# Design review: a minibinder for a Glomeromycetes protein

The target was 3908_t:CDS:1, a protein from Glomeromycetes fungi, possibly represented here by a single domain.

Target sequence: MTETATITNTQAKGSKAKVVVDREKTCPFLLRMFCKEGGHHSITDYSTERQPTEDEVQIYTWKDATLKELANLLKEINPEAQRMAARLSFKLVYQDNVRGRYVFKDLGMVMNNRSTTEEDTTLDDARFVIGDFLDVALSHGPQFTRNTNERRGNA

Starting binder, a helical miniprotein of 77 residues: MSENVKKLDKLTDKEFEEIAELVKQDDKFMEDMEKLGEKAEEPSEELAKKIYSLSKKVGLSPIMFVNLALAVYEASQ

A model of the two together, with the target as the first chain:
């Protein structure tokens, strides 16, 4: 048996950037999402007393949930999110410690017709804290913004 | 009704029936599920293990199962 240097196994890790979640041992928590067609809400819609509750979707989740996983849940609730050209843009909504006002942090986009690098971002990667919100914008891809490649002579 | 809605309905009919039977047979489980939103972060390994095992029996991911179970409970109020 080769000696495994047990010293190397001591991890030296100061950077605890990732939280490992065991969903068999941890109960989910409530996530309040505010989902709007056509664009995100204004940050001024958020305060300690008021959120855009007419657009609220409540789900239970874990911190290892990805944006793709959350998007899949939203598709079960809103058929417009199931369309091929649908895109979901996610922003974290949290309260800035310095001034106590709410701030957006862009987390990225999930698209039905292609993968994005951000779709694998977890709530923990986003530094989500229980009590934060997500603001989600549903939009559809442009229909005519794509130029023809080389055939500019199209009618 | 679109093809996507139809698939959801079929998934929902069978899976909702299974979840509804579980809900009706276990008052404690559903009481614990109701309290989840008010006790976020409280460890309840017993409840977490039950959510996980039931999701596997129904063939759903844990996140889909827990949200469907709560929806079934609310519909039965």
């Amino acid at each position: 048996m080769t000696e495994t240097a047990t010293i190397t196994n001591t991890q030296a890790k100061g950077s605890k950037a990732k939280v490992v979640v065991d969903r068999e041992k941890t109960c989910p928590f409530l996530l309040r999402m505010f989902c709007k067609e056509g664009g995100h809400h204004s940050i001024t819609d958020y305060s300690t007393e008021r959120q855009p509750t007419e657009d609220e979707v409540q789900i239970y989740t874990w911190k290892d949930a990805t944006l793709k996983e959350l998007a899949n849940l939203l598709k079960e609730i809103n058929p417009e999110a199931q369309r091929m050209a649908a895109r979901l843009s996610f922003k974290l909504v949290y309260q800035d410690n310095v001034r106590g006002r709410y701030v957006f942090k862009d987390l990225g986009m999930v698209m039905n017709n292609r993968s994005t690098t951000e779709e694998d971002t977890t709530l923990d990667d986003a530094r989500f804290v229980i009590g934060d919100f997500l603001d989600v914008a549903l939009s559809h891809g442009p229909q005519f913004t794509r130029n023809t490649n080389e055939r500019r002579g199209n009618a | 009704m679109s093809e996507n809605v139809k698939k959801l309905d079929k998934l929902t009919d069978k899976e909702f029936e299974e979840i509804a039977e579980l809900v009706k047979q276990d008052d404690k489980f559903m009481e614990d599920m109701e309290k989840l939103g008010e006790k976020a972060e409280e460890p309840s390994e017993e409840l977490a293990k039950k959510i996980y095992s039931l999701s596997k029996k129904v063939g759903l991911s844990p996140i889909m199962f827990v949200n469907l179970a709560l929806a079934v409970y609310e519909a039965s109020q």

The site ran from a charged target loop (Arg23, Glu24, Lys25), across a largely hydrophobic patch (Cys27, Pro28, Tyr60, Trp62), to a helix bearing Glu69, Leu73 and Glu76. The binder's third helix covered the loop, and its fourth lay across the patch and the helix.

Nothing was tested at the bench, so all structures and effects on binding are a model's predictions. Each trial mutated the best binder so far, called the parent sequence.

## The edges of the site and the Tyr60 face

Trial 1 changed the binder's Leu8 to Phe and Leu70 to Met. Leu8, in the first helix, had rested against target Glu76, and Leu70, in the fourth, against target Tyr60. When assessed computationally, the variant outperformed the parent sequence, and both mutations were carried forward. The new side chains kept the same partners, while binder Val66 reached target Tyr60 and binder Asn67 reached target Leu73. The fourth helix may have seated better, but neither mutation could be credited alone.

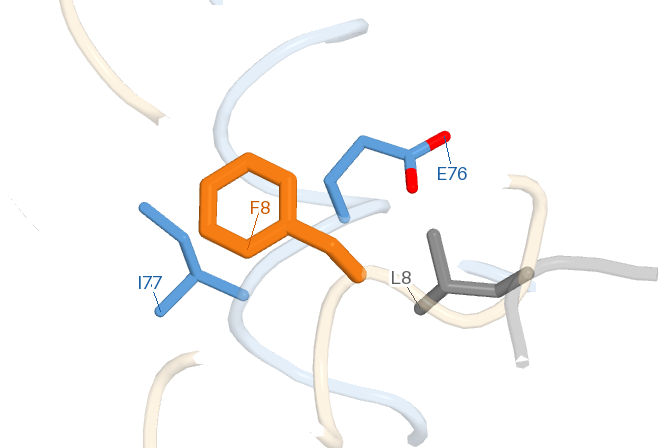
Leu8 to Phe near target Glu76 and Ile77, with the old side chain gray, the new one orange and target residues blue. Only one of the repeated predictions is pictured each time, with dashes for its possible hydrogen bonds; the text goes by what most predictions agree on, which may be fewer bonds.

Trial 2 changed Lys49 to Arg in the binder's third helix, where the lysine touched target Glu24 and shared a backbone-to-backbone hydrogen bond with it. The mutation was predicted to preserve affinity, and the parent sequence stayed. Arginine kept both interactions, as might be expected when the charge is conserved and the bond belongs to the main chain.

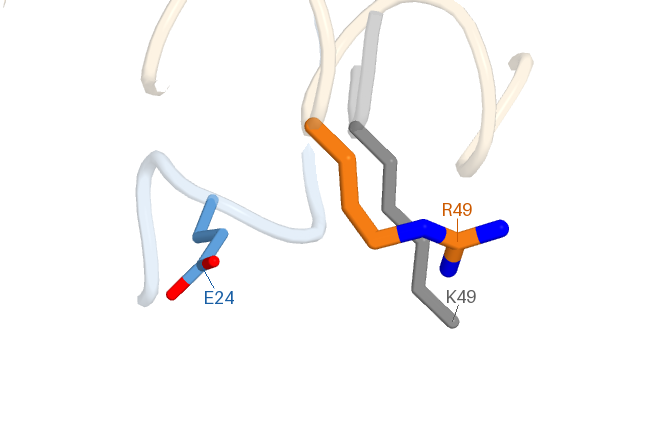
Lys49 to Arg beside target Glu24.

Trial 3 changed Asp26 to Glu in the binder's second helix, where the aspartate had no consistent target partner. This yielded a binder predicted to grip the target more firmly, and it became the parent sequence. Glu26 lay against target Tyr60, and the binder settled into a different position. Its Leu22 met target Cys27, its Met30 met target Leu30, and its Asn4 hydrogen-bonded to target Glu76, while its Phe8 and Leu36 gave up contacts. With the charge unchanged, the extra methylene probably supplied the reach needed to engage this helix.

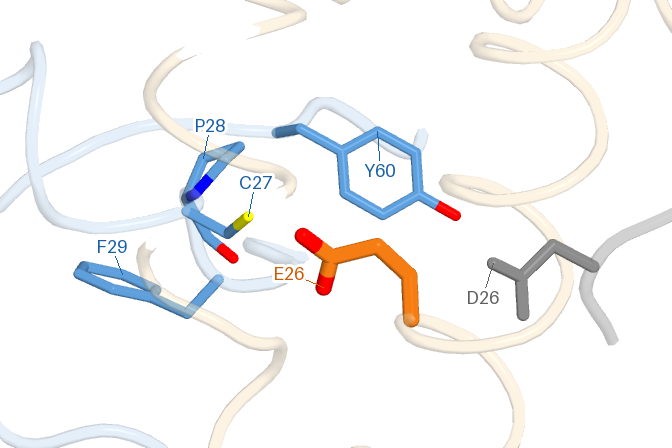
Asp26 to Glu with target Cys27, Pro28, Phe29 and Tyr60, the old binder superposed on the new pose.

## The target's charged loop

Trial 4 changed Tyr52 to Asp, replacing a ring in the binder's third helix that lay against target Arg23 and Glu24. Modeling suggested that the binder lost affinity, and the mutation was dropped. Asp52 no longer touched the arginine and put a negative charge close to the glutamate. Repulsion and the loss of a broad packing surface probably both contributed.

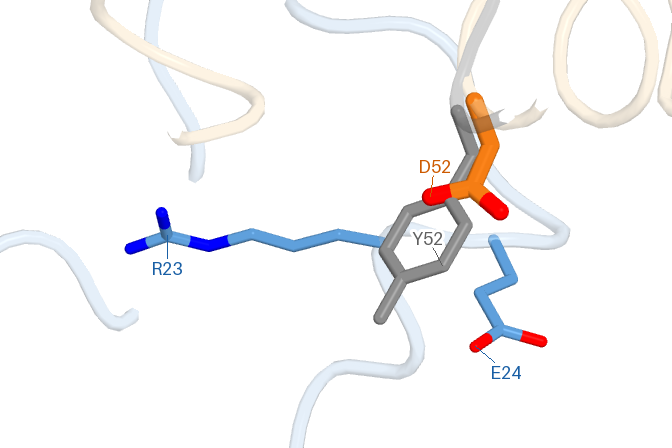
Tyr52 to Asp beside target Arg23 and Glu24.

Trial 5 repeated Lys49 to Arg, at the binder's backbone bond to target Glu24, now with Glu26 present. One would expect this variant to bind about as tightly as the parent sequence, which was retained. Arg49 kept the bond and also touched target Lys25, where any added packing may have been offset by the like charge.

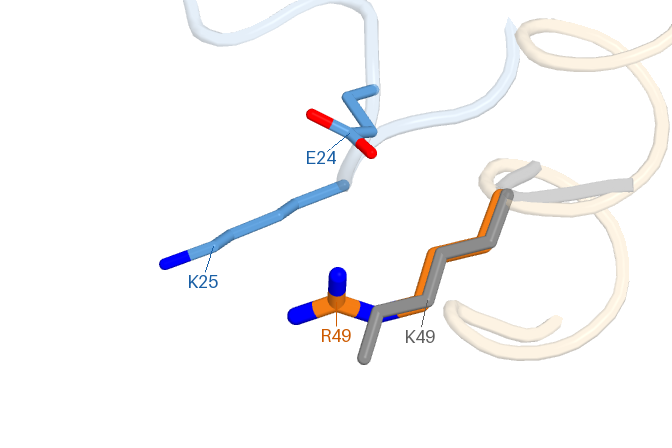
Lys49 to Arg beside target Glu24 and Lys25.

## The binder's connecting loop and the central patch

Trial 6 changed Gly37 to Pro and Glu41 to Lys in the loop joining the binder's second and third helices. Neither residue had a regular target contact. With these mutations the predicted hold on the target loosened, and they were set aside. The new residues made no lasting contacts either, so the interface offered no clear explanation. Proline may have restricted a turn that needed glycine's flexibility.

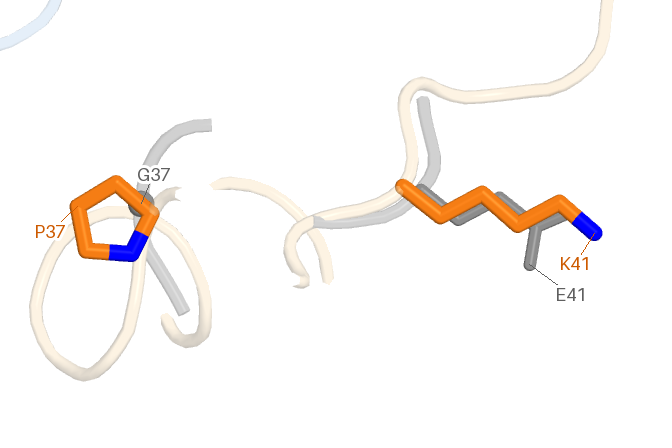
Gly37 to Pro and Glu41 to Lys, with no target residue close enough to draw.

Trial 7 changed Asp13 to Lys and returned Met70 to Leu. Asp13, in the binder's second helix, was clear of the target, while Met70 touched target Tyr60. In the modeled comparison the variant outperformed the parent sequence and replaced it. Lys13 remained off the interface, and Leu70 kept the tyrosine contact. Binder Leu22 gained target Pro28 and Tyr60, and binder Glu26 gained target Phe29; in this design Glu26 also hydrogen-bonded to the backbone of target Leu30. Closer seating of the second helix was a plausible cause, though the mutations' shares could not be separated.

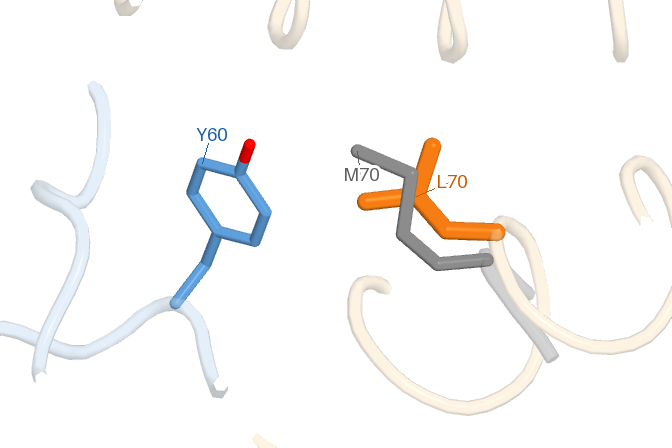
Met70 to Leu beside target Tyr60.

Trial 8 changed Lys39 to Glu and Glu41 to Lys, at binder loop positions without persistent target contacts. The pair was predicted to preserve affinity and was not adopted. Both side chains stayed free of the target, and the net charge was unchanged. Tolerance of Lys41 here pointed toward Pro37 as the problem in trial 6, without proving it.

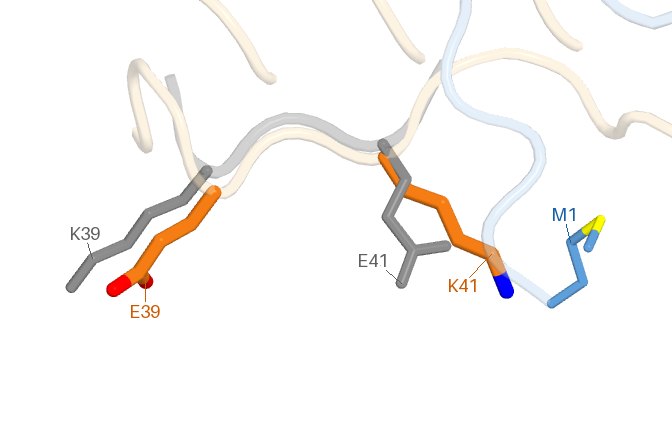
Lys39 to Glu and Glu41 to Lys, with target Met1.

Trial 9 changed Glu26 to Asp and Glu45 to Met. Binder Glu26 touched target Phe29, Leu30 and Tyr60 and made the bond to the Leu30 backbone; Glu45, in the third helix, touched target Lys25. The resulting binder was predicted to grip far less firmly and was discarded. Met45 still met the lysine, but Asp26 lost its partners. The binder moved, separating its Leu22 from target Cys27 and Pro28 and its Asn4 from target Glu76. This largely reversed trial 3 and implicated the shorter side chain, although losing a negative charge near Lys25 may have added to the cost.

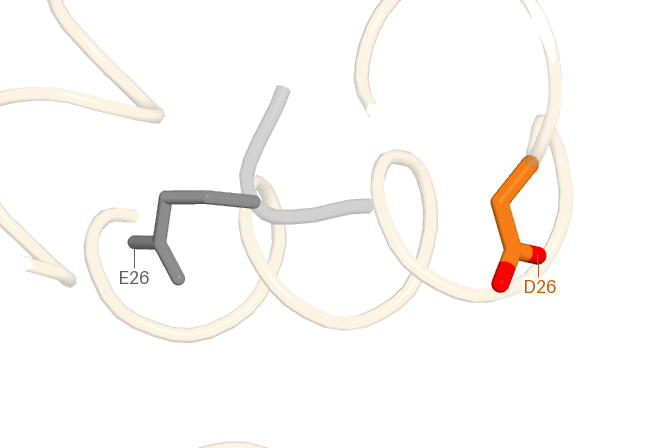
Glu26 to Asp, the old binder superposed on the new pose, with no target residue close enough to draw.

Trial 10 changed Glu38 to Gln, at a binder loop position clear of the target, and Val66 to Ala, where the fourth helix covered target Pro28. Modeling suggested a large loss of affinity, so the parent sequence stood. Gln38 only grazed target Val129, and Ala66 touched target Tyr60 instead of Pro28. Binder Leu22 lost its contacts with the patch. Alanine probably left the center underfilled, though it was not tried alone.

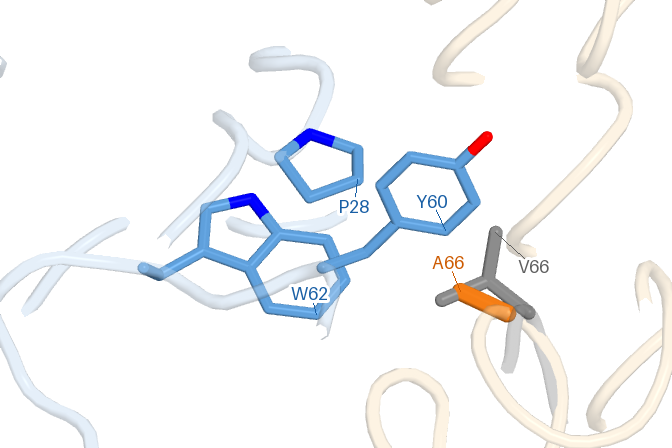
Val66 to Ala among target Pro28, Tyr60 and Trp62.

Trial 11 changed Glu41 to Trp and Pro62 to Arg. Glu41 had no fixed partner, while Pro62, at the start of the binder's fourth helix, lay against target Arg23 and Trp62. One would expect the variant to bind much more weakly, and it was not kept. Arg62 retained those neighbors and Trp41 reached target Cys27, but the binder was repositioned and its Leu22 left the patch. Either bulky newcomer could have disturbed the fit, with the tryptophan perhaps competing with Leu22 for the cysteine.

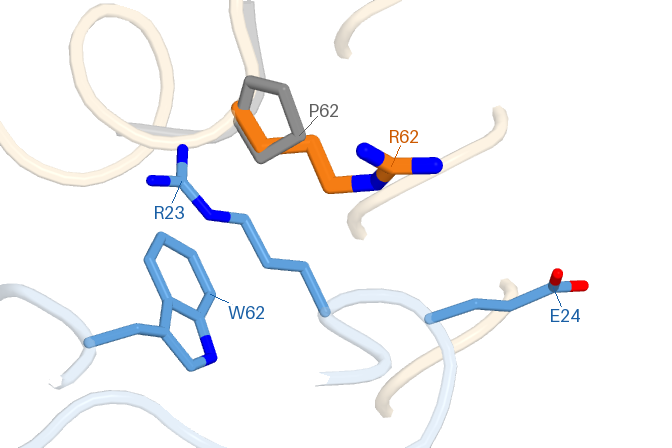
Pro62 to Arg beside target Arg23, Glu24 and Trp62.

Trial 12 changed Phe29 to Asp in the binder's second helix and Pro43 to Lys in its loop. The phenylalanine had brushed target Ile130, and the proline had rested on target Cys27. The predicted hold loosened sharply, and both mutations were dropped. Neither replacement engaged the target, and binder Leu22 again came off the patch. Putting charges in place of nonpolar side chains may have upset the binder's own packing as well as the interface.

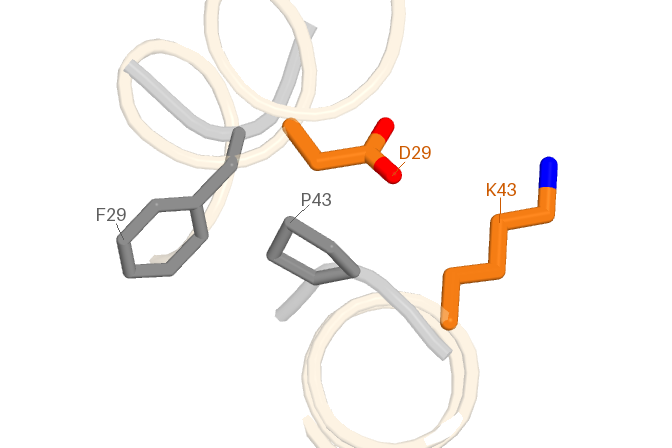
Phe29 to Asp and Pro43 to Lys, the old binder superposed on the new pose, with no target residue close enough to draw.

## The hydrophobic contacts and their rim

Trial 13 changed Met1 to Arg and Ile63 to Glu. The binder's Met1 touched target Glu76, and its Ile63, in the fourth helix, sat among target Thr61, Trp62 and Leu73. On computational assessment the variant fell far below the parent sequence and was rejected. Arg1 found no partner. Glu63 formed a salt bridge with target Arg23, but sat near the like charge of target Glu69 and lost Thr61 and Trp62. The salt bridge probably could not repay the lost hydrophobic packing, though Arg1 may have shared the blame.

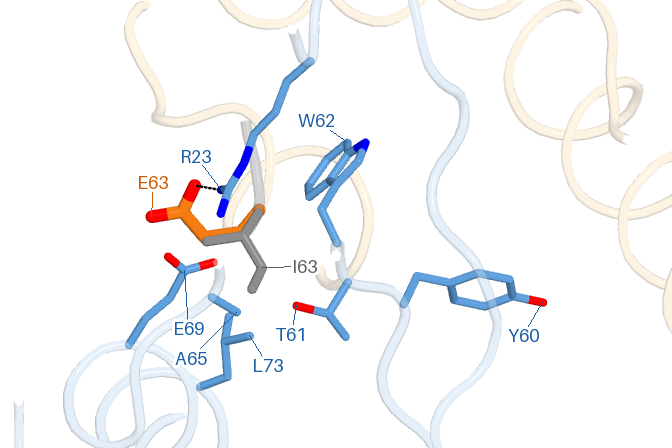
Ile63 to Glu among target Arg23, Tyr60, Thr61, Trp62, Ala65, Glu69 and Leu73.

Trial 14 changed only Pro43 to Phe, at the binder loop's contact with target Cys27. The mutation was predicted to reduce affinity greatly and was not retained. Phe43 did not take over that contact, the binder's placement changed, and its Leu22 lost the patch. Hydrophobicity alone was apparently insufficient here; proline's compact ring or its constraint on the loop probably mattered, which would also fit trial 12.

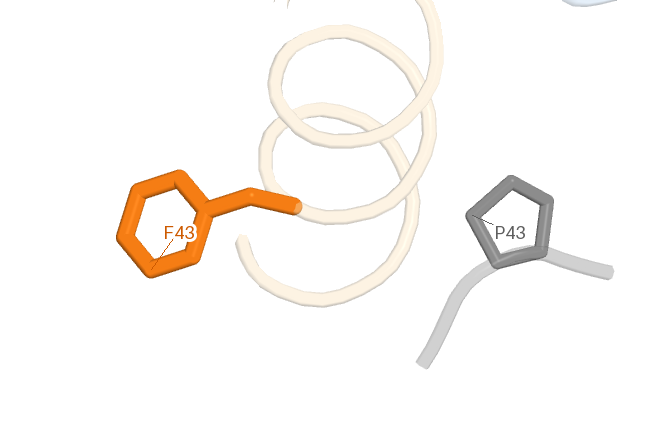
Pro43 to Phe, the old binder superposed on the new pose, with no target residue close enough to draw.

Trial 15 changed Glu42 to Leu, at a neighboring binder loop position with no consistent target contact. This gave a binder expected to grip far less firmly, and the parent sequence stayed. Leu42 reached target Phe29, while binder Glu26 lost both that residue and its bond to the target Leu30 backbone. Binder Leu22 also lost target Tyr60. The new hydrophobic contact seemed to displace a more valuable arrangement.

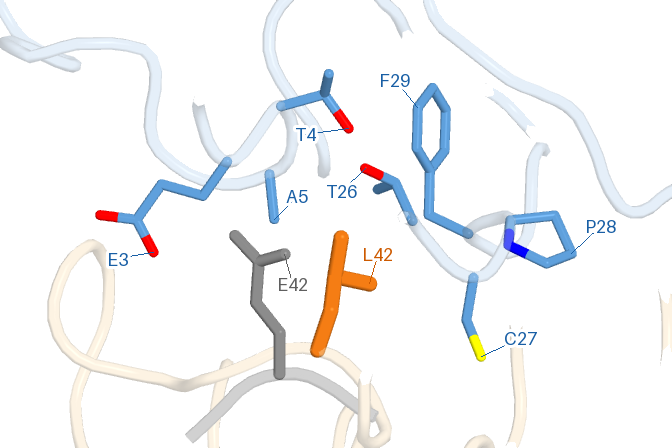
Glu42 to Leu with target Glu3, Thr4, Ala5, Thr26, Cys27, Pro28 and Phe29.

Trial 16 changed Asn4 to His and Leu22 to Ile. The binder's Asn4 hydrogen-bonded to target Glu76, and its Leu22 covered target Cys27, Pro28 and Tyr60. Modeling suggested that the binder lost affinity, and neither mutation was kept. His4 only skimmed the glutamate, Ile22 failed to engage the patch, and binder Glu26 lost its backbone bond. Isoleucine branches nearer the main chain and may have lacked leucine's reach, but the missing Asn4 bond could also have counted.

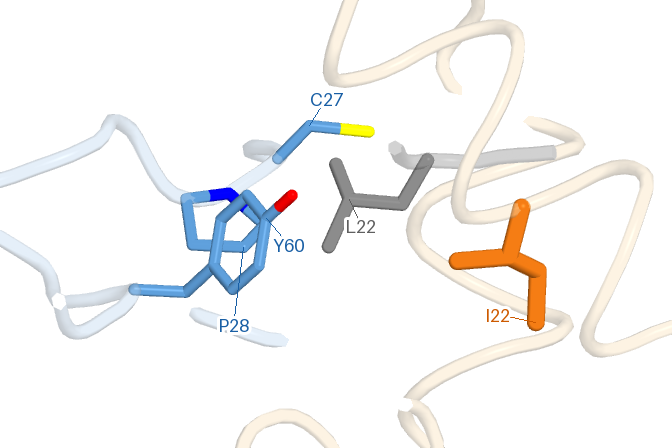
Leu22 to Ile near target Cys27, Pro28 and Tyr60.

Trial 17 changed Pro43 to Lys and Tyr52 to Phe, at the binder's contacts with target Cys27 and with target Arg23 and Glu24, respectively. One would expect much weaker binding than for the parent sequence, which remained in place. Lys43 made no lasting contact, Phe52 kept only Glu24, and binder Leu22 left the patch. The resemblance to trials 12 and 14 made losing the proline the likelier cause, leaving the worth of the tyrosine hydroxyl unresolved.

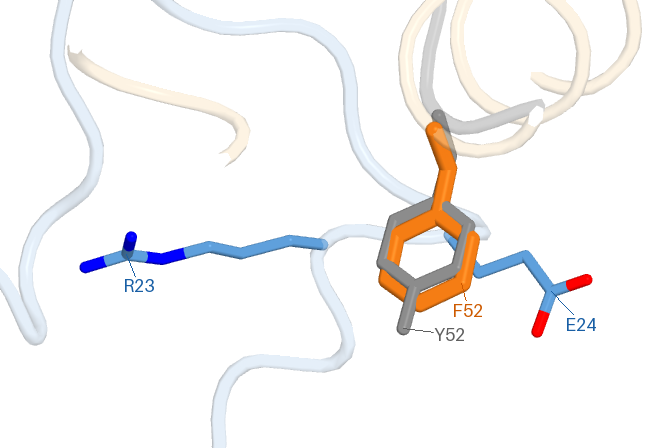
Tyr52 to Phe beside target Arg23 and Glu24.

Trial 18 changed Leu47 to Ile in the binder's third helix and Leu70 to Pro in its fourth. These leucines touched target Cys27 and Tyr60, respectively. The modeled hold loosened greatly, and the pair was discarded. Ile47 still met the cysteine, but Pro70 lost the tyrosine, and binder Leu22 lost its patch contacts. Proline cannot donate a helical backbone hydrogen bond, so distortion of the fourth helix was the more plausible explanation.

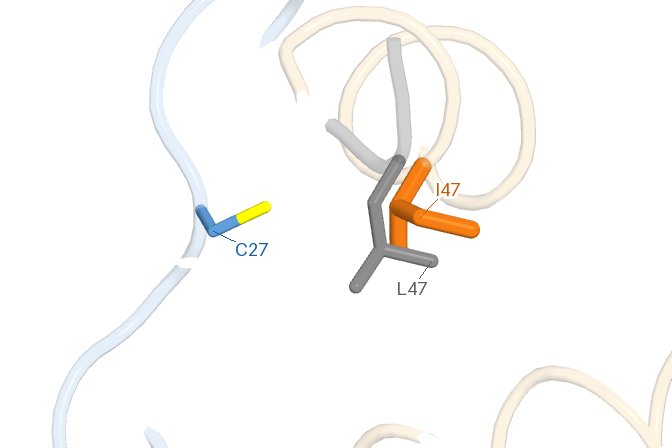
Leu47 to Ile beside target Cys27.

Trial 19 changed Met1 to Tyr and Met30 to Val. The binder's Met1 lay against target Glu76, and its Met30, in the second helix, against target Ile130. Assessed in the model, the variant did far worse than the parent sequence and was dropped. Tyr1 made only glancing contact with the glutamate, Val30 had no partner, and binder Leu22 withdrew from the patch. Valine is shorter and less suited to helices than methionine, which may have unsettled the second helix, though Tyr1 could not be excluded.

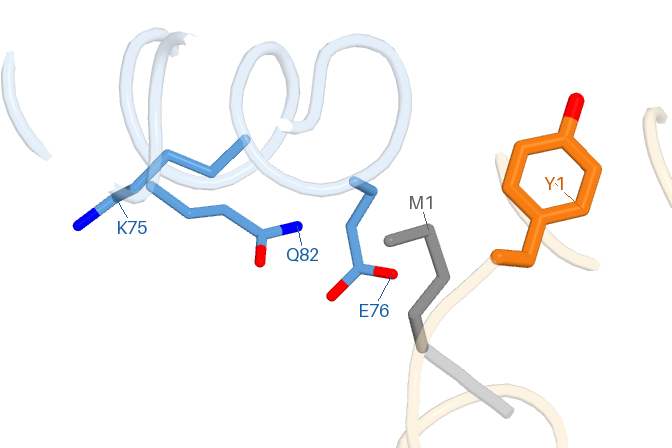
Met1 to Tyr near target Lys75, Glu76 and Gln82.

## The interface as a whole

The best design came from trial 7. It differed from the start by Leu8 to Phe, Asp13 to Lys and Asp26 to Glu, and was predicted to bind far better, with a confidently modeled interface. Of these residues, only Glu26 consistently touched the target.

Final sequence: MSENVKKFDKLTKKEFEEIAELVKQEDKFMEDMEKLGEKAEEPSEELAKKIYSLSKKVGLSPIMFVNLALAVYEASQ

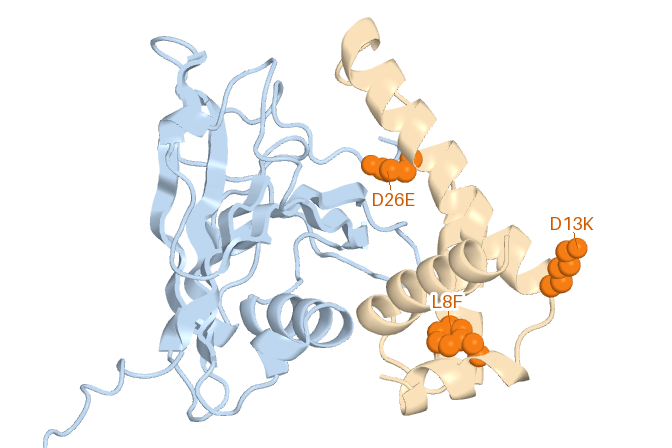
The final complex, with the target pale blue, the binder pale orange and the side chains that differ from the start as orange spheres.

The predictions favored close, nonpolar coverage of the target's central patch. The binder's Leu22, Pro43 and Leu47 gathered around target Cys27, its Val66 covered target Pro28, its Leu70 met target Tyr60, and its Pro62 and Ile63 met target Trp62. Every large predicted loss came with Leu22 surrendering some or all of its contacts, whether as cause or symptom.

Around that patch, they favored glutamate over aspartate at binder position 26, probably for its reach to target Tyr60 and the Leu30 backbone. They preferred tyrosine to aspartate at position 52 beside target Glu24, and accepted lysine or arginine at position 49, where the hydrogen bond came from the backbone. The best model also used binder Asn4 to bond to target Glu76 and binder Asn67 to bond to the target Tyr60 backbone.

The predictions argued most directly against replacing binder Pro43, putting leucine at position 42, or placing an acid at position 52. With less certainty, because the mutations came in pairs, they disfavored a charge at position 63, shorter side chains at positions 30 and 66, and proline at positions 37 and 70. New contacts were not favored when they came at the expense of the second helix's fit against the target.